Side-chain replacements in a minibinder against a DUF5675 protein

The target was a DUF5675 domain-containing protein. Its site consisted of beta strands and adjoining loops, where aromatic side chains lay among charged and polar ones.

Target sequence: MKRFELKRRYFPHGTYSTLHREDGSQVCVMVERAWKNNAQGESCITEGTYTMYPHKSPKFGECYALEAKALGVTRYGPSLRSHILIHKANYPSQLQGCLAPGVDFGFVGDEWAVVNSTAAFNALMRELGGEPASLTIVKD

The starting design was an 88-residue helical minibinder: LRRDYSRDIRRIAREAERLYRRLLRRNGGDRSERTRREIDIDVNKFLFERFRESPEGRRSAGNRGLYDSLQLDLLDAAVELDAYLRRQ

The predicted pose of the binder on its target:
Amino acid sequence: MKRFELKRRYFPHGTYSTLHREDGSQVCVMVERAWKNNAQGESCITEGTYTMYPHKSPKFGECYALEAKALGVTRYGPSLRSHILIHKANYPSQLQGCLAPGVDFGFVGDEWAVVNSTAAFNALMRELGGEPASLTIVKD
Amino acid sequence: LRRDYSRDIRRIAREAERLYRRLLRRNGGDRSERTRREIDIDVNKFLFERFRESPEGRRSAGNRGLYDSLQLDLLDAAVELDAYLRRQ
């Protein structure tokens, strides 16, 4: 099982991160919502270790979903958080607690964002190869 | 500043602080949410562009991981200075 680490930095308007392989090399950057006390639909999820599962979403198609029952996150619920996905997006306002990858950070419109999310997402999907993986979320 | 930021990051963060103060004066000191959001937009754009043009930004452009990390450092430094200004 591949193991990844998401190193977060927290800001009032969003959460911006770098995603790393076990050897420390960077895979991509990521964006999430700001921390809002784990509130459903508003907050990024808690720090800790999750399993990443290949997932099929009616809205986003093929993607990945996160699960850590001890942290209150399940793929389908019932749980405090559910349907937390890794999918394509650029800004925190496009997310409701999900995670979006990008190749780099950029300033898009009025927002500090991730850019080239499609390219980053496709590369991440290829690296995962449709297999479960581990994701550890920590404060950088 | 609480972290040991690079010289370019410290300089740009201080430039952003000065820009923020200028924009606030031009708006008559109005601290309404609308005016603050408009100022924040201009300051964030300044940070992004200024780092890209800086010596450290240019030197790190070929090293995506380093470039991304330095951008996050800049955003941290700017947020530290903004928090200080709000307490004044």

The binder's second helix lay against target Phe107, Asp110 and Trp112, while its fourth ran past target Asp104, Phe105, Arg9 and Phe11. All structures and outcomes here are model predictions, and experiments might show something different. Each mutant was built on, and compared with, the best design so far, called the incumbent.

Leu75Ile, in the fourth helix, was predicted to be very helpful. Leucine had rested on target Phe11, whereas isoleucine reached Trp112 as well, and binder Asn44 also settled against that tryptophan. The side chains are the same size, so branching nearer the backbone probably suited the space between the rings. This mutant became the incumbent.

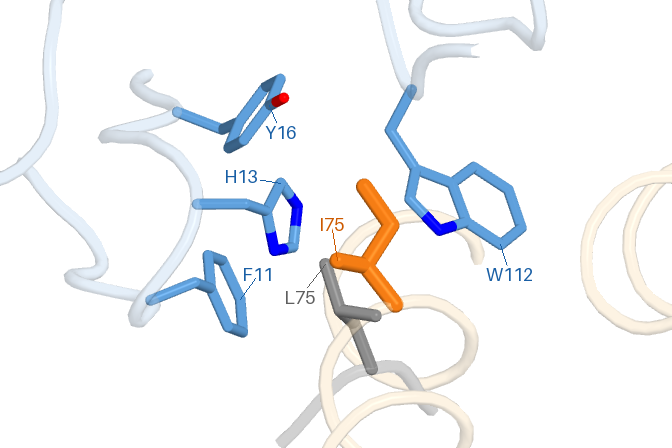
Leu75Ile near target Phe11 and Trp112, with the old side chain gray, the new one orange and target residues blue. These views use one predicted model apiece and draw its polar contacts as dashes; the text counts only contacts that most of the models share.

Arg64Trp, earlier in that helix, was predicted to be severely harmful. Arginine had lain against target Val103 and hydrogen-bonded to its backbone. With tryptophan, the binder could not be placed reliably, perhaps because a rigid ring cannot mimic a long, flexible hydrogen-bond donor.

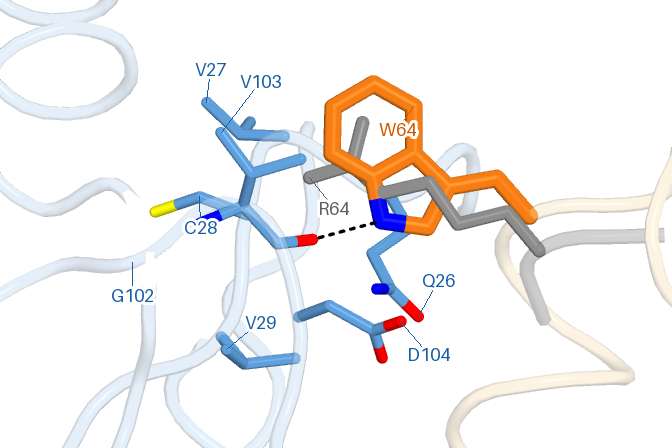
Arg64Trp beside target Val103 and Asp104.

The prediction for Asp73Glu was neutral, and the incumbent stayed. The fourth-helix aspartate had formed a salt bridge with target Arg9, while the longer glutamate found no lasting partner. That bridge apparently contributed little.

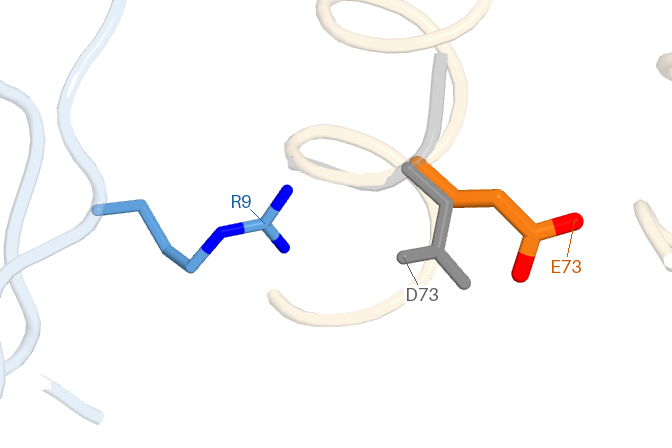
Asp73Glu with target Arg9.

Val79Leu, farther along the helix, was predicted to be strongly deleterious. Valine had touched target Phe11 and Pro12; leucine kept Phe11 but traded Pro12 for His13. Despite new hydrogen bonds elsewhere, binder Lys45 left target Phe107 and binder Leu74 left target Trp112, suggesting that the extra bulk shifted the binder.

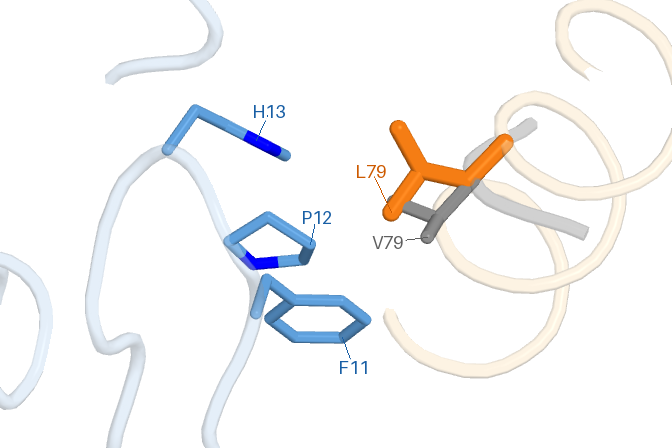
Val79Leu beside target Phe11, Pro12 and His13.

Arg64Ile + Leu72Glu + Ile75Leu came out as very harmful in the prediction, with no dependable bound arrangement. It removed the arginine that bonded to target Val103, undid the earlier gain at binder position 75, and put a charge where leucine had nestled against target Arg9, Tyr16 and Phe105. Any of these could have contributed.

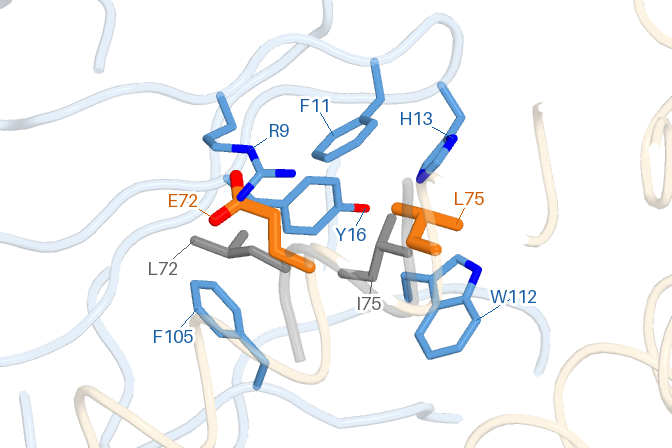
Leu72Glu + Ile75Leu laid onto the earlier design's pose, near target Arg9, Phe11, Phe105 and Trp112.

Arg64Lys + Asp68Trp + Ala78Trp, all in the fourth helix, was predicted to be highly deleterious. Lysine only grazed target Val103 and lacked arginine's hydrogen bond. Binder Trp68 spread over target Thr18, Cys28, Val29 and Phe105, hydrogen-bonding to Asp104 instead of Gln26, while binder Trp78 made no consistent contact where alanine had brushed target Trp112. Larger side chains did not add up to a better design, though the blame cannot be divided.

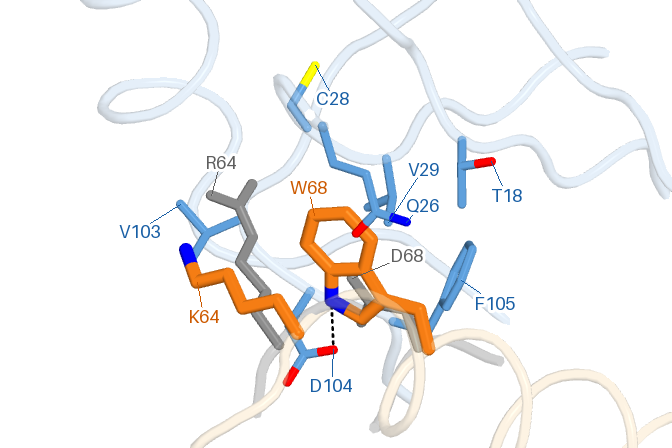
Arg64Lys + Asp68Trp among target Gln26, Val103, Asp104 and Phe105.

A harmful effect was predicted for Leu72Met. Methionine preserved leucine's contacts with target Arg9 and Phe105 but lost Tyr16, which binder Ile75 picked up. Both side chains are hydrophobic, so leucine's branched, less flexible shape may have been the better fit.

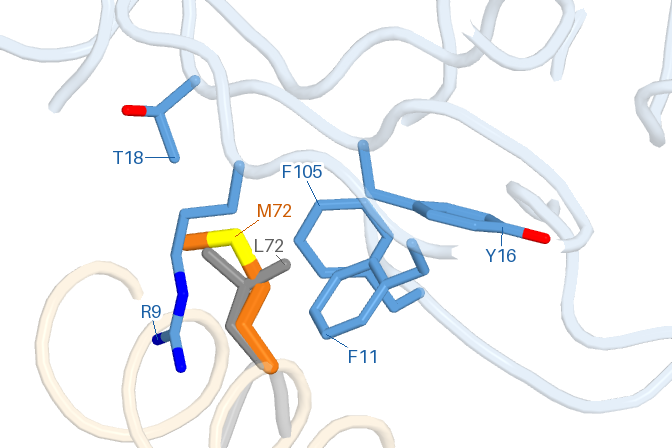
Leu72Met among target Arg9, Tyr16 and Phe105.

Ile41Pro + Asn44Trp + Arg64Leu was predicted to be severely deleterious, and its position on the target was uncertain. In the second helix, Ile41 had touched target Asp110, and Asn44 had met target Phe107 and Trp112. Proline can disrupt a helix, tryptophan needs much more room than asparagine, and leucine's side chain cannot hydrogen-bond to target Val103, so each replacement was a plausible cause.

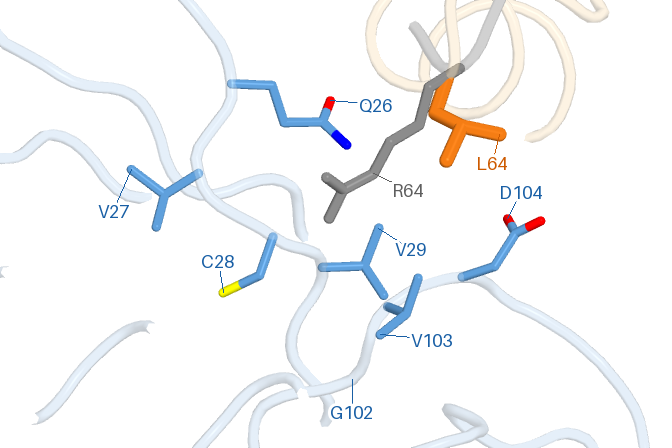
Arg64Leu near target Val103 and Asp104.

Gln71Leu, in the fourth helix, was predicted to be beneficial and joined the incumbent. Both residues lay against target Phe105, but leucine offered the ring a wholly nonpolar surface, a likely reason for the gain. Binder Asp68 also gained contact with target Asp104 and a hydrogen bond to the backbone of target Phe105.

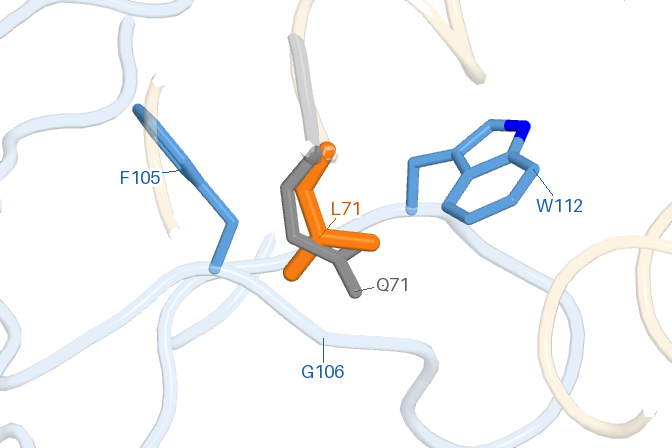
Gln71Leu beside target Phe105, Gly106 and Trp112.

Taken together, Lys45Arg + Phe48Tyr + Leu71Gln was predicted to be harmless, but it was not kept. In the second helix, arginine retained lysine's contact with target Phe107, adding a salt bridge to Asp110 and a hydrogen bond to the Gly109 backbone. Tyrosine covered the same surface as phenylalanine. The new polar contacts may have offset the return to glutamine at binder position 71.

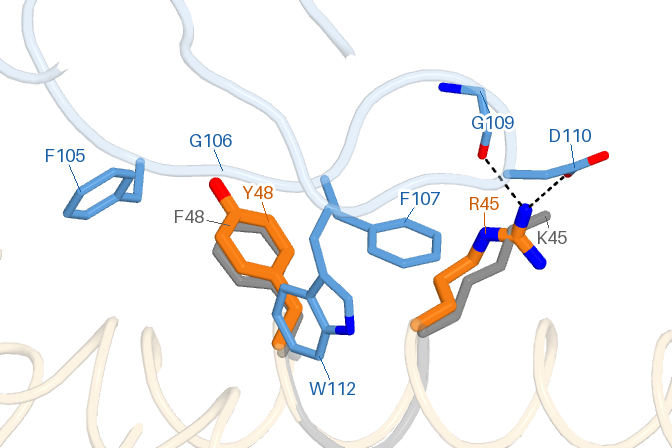
Lys45Arg + Phe48Tyr with target Phe107, Gly109, Asp110 and Trp112.

For Phe48Arg, the predicted effect was very harmful. Phenylalanine had covered target Gly106, Phe107 and Trp112, and no convincing complex emerged with arginine. Since tyrosine had held those contacts in the preceding mutant, this patch seemed to prefer an aromatic ring to a charge.

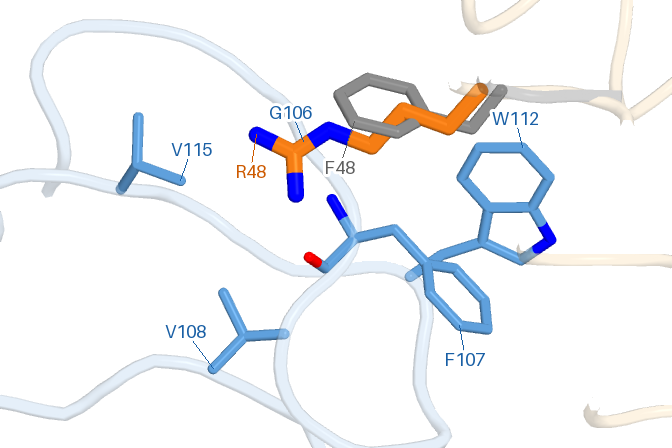
Phe48Arg laid onto the earlier design's pose, near target Gly106, Phe107 and Trp112.

Leu72Ala was predicted to be strongly deleterious and left the binder's placement unresolved. Alanine's methyl group was presumably too small to fill the space leucine had occupied among target Arg9, Tyr16 and Phe105. Alongside the methionine result, this suggested that both size and shape mattered.

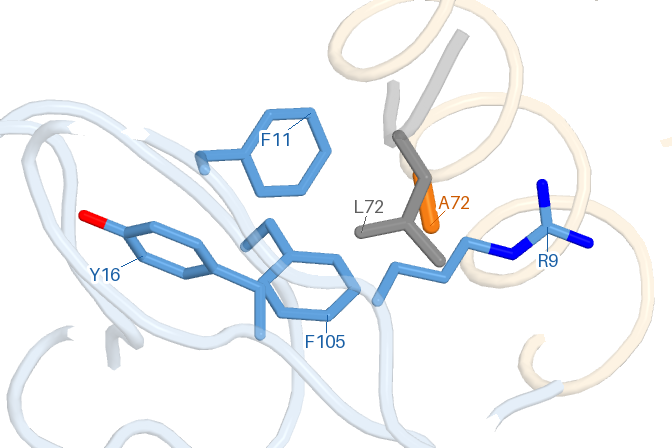
Leu72Ala with target Arg9, Phe11, Tyr16 and Phe105.

Ile41Val was neutral in the prediction, so isoleucine remained. Valine still touched Asp110 in the target's loop, and the carbon it lacked appeared dispensable.

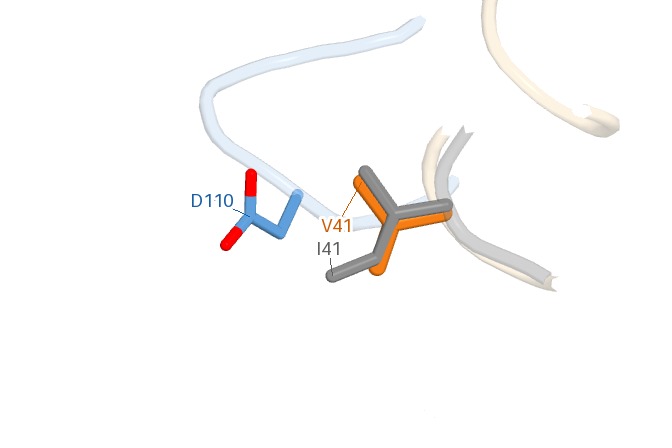
Ile41Val beside target Asp110.

Lys45Arg + Asp68Ser + Asp82Ile was predicted to be helpful and became the incumbent. Arginine again linked to target Asp110 and the Gly109 backbone. Serine gave up some of aspartate's contacts but still touched target Phe105 and hydrogen-bonded to Gln26, without putting a negative charge beside target Asp104. Neither residue at binder position 82 engaged the target steadily. Better charge matching is a reasonable explanation, although none of these replacements was tested alone.

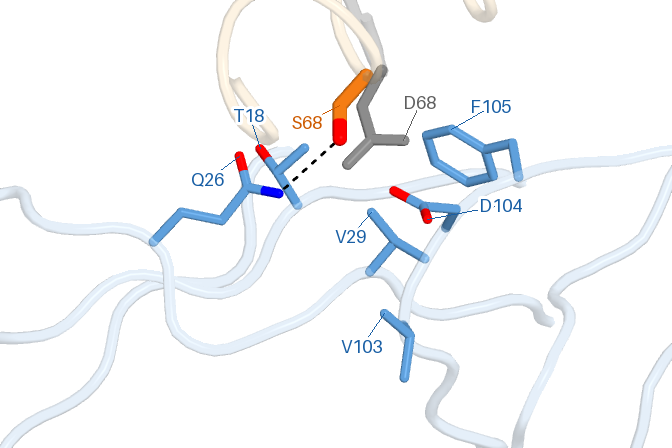
Asp68Ser among target Gln26, Asp104 and Phe105.

A severely harmful outcome was predicted for Val79Pro. Proline lost valine's hold on target Phe11 and Pro12, and in the second helix Asn44 lost a hydrogen bond to target Trp112. Lacking a backbone amide hydrogen, proline may have distorted the fourth helix.

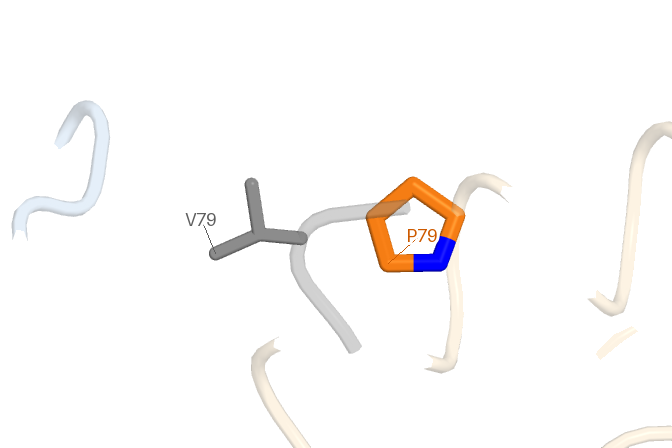
Val79Pro, with the old binder laid onto the new pose.

Asn44Trp on its own was predicted to be highly deleterious. Tryptophan still met target Phe107 and Trp112 and also reached His13, but asparagine's hydrogen bond to Trp112 disappeared. Binder Tyr67, Ser68 and Leu72 lost their respective links to target Asp104, Gln26 and Tyr16, as though the large ring had levered the fourth helix out of place.

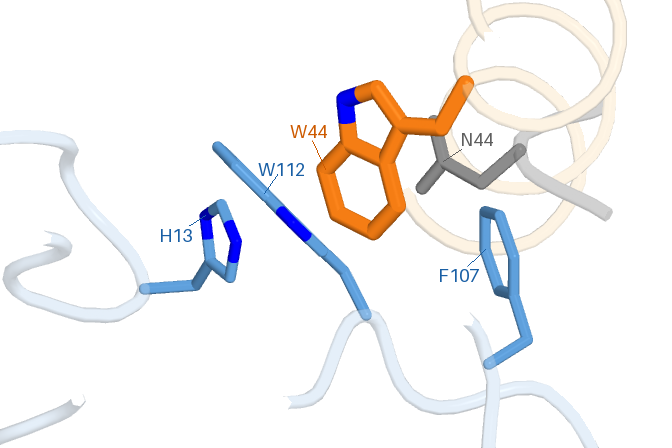
Asn44Trp among target His13, Phe107 and Trp112.

The best design overall carried Lys45Arg + Asp68Ser + Gln71Leu + Leu75Ile + Asp82Ile. It was predicted to be far better than the start, and its interface was modelled with confidence.

Final sequence: LRRDYSRDIRRIAREAERLYRRLLRRNGGDRSERTRREIDIDVNRFLFERFRESPEGRRSAGNRGLYSSLLLDLIDAAVELIAYLRRQ

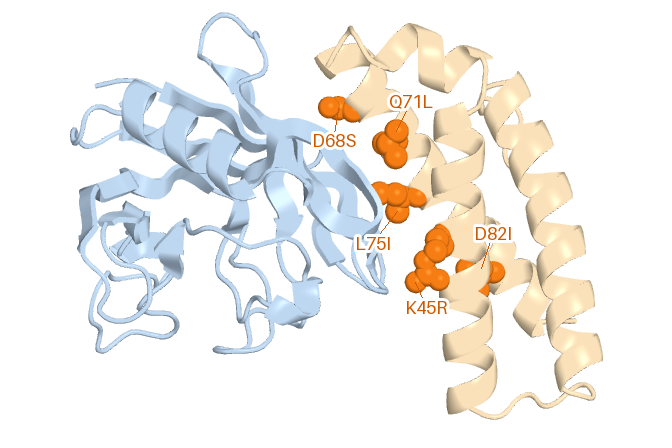
The final complex, with the target pale blue, the binder pale orange and side chains that differ from the start as orange spheres.

Against this target, the predictions favor closely fitted hydrophobic side chains over the aromatic strands. On the binder's fourth helix, that means leucine at 71 against target Phe105, leucine at 72 against target Tyr16 and Phe105, isoleucine at 75 between target Phe11 and Trp112, and a compact valine at 79 by target Phe11 and Pro12. On the second helix, they favor an aromatic ring at 48 over target Phe107 and Trp112.

Around that core, they favor a small polar asparagine at binder position 44 and retaining arginine at 64, although the final contacts do not explain that arginine's value. Arginine at 45 facing target Asp110 and uncharged serine at 68 near target Asp104 have support only in combination, while binder positions 41 and 73 tolerated conservative replacements. The predictions argue against tryptophan at binder position 44 or 64, arginine at 48, a smaller or more flexible side chain at 72, and either extra bulk or proline at 79.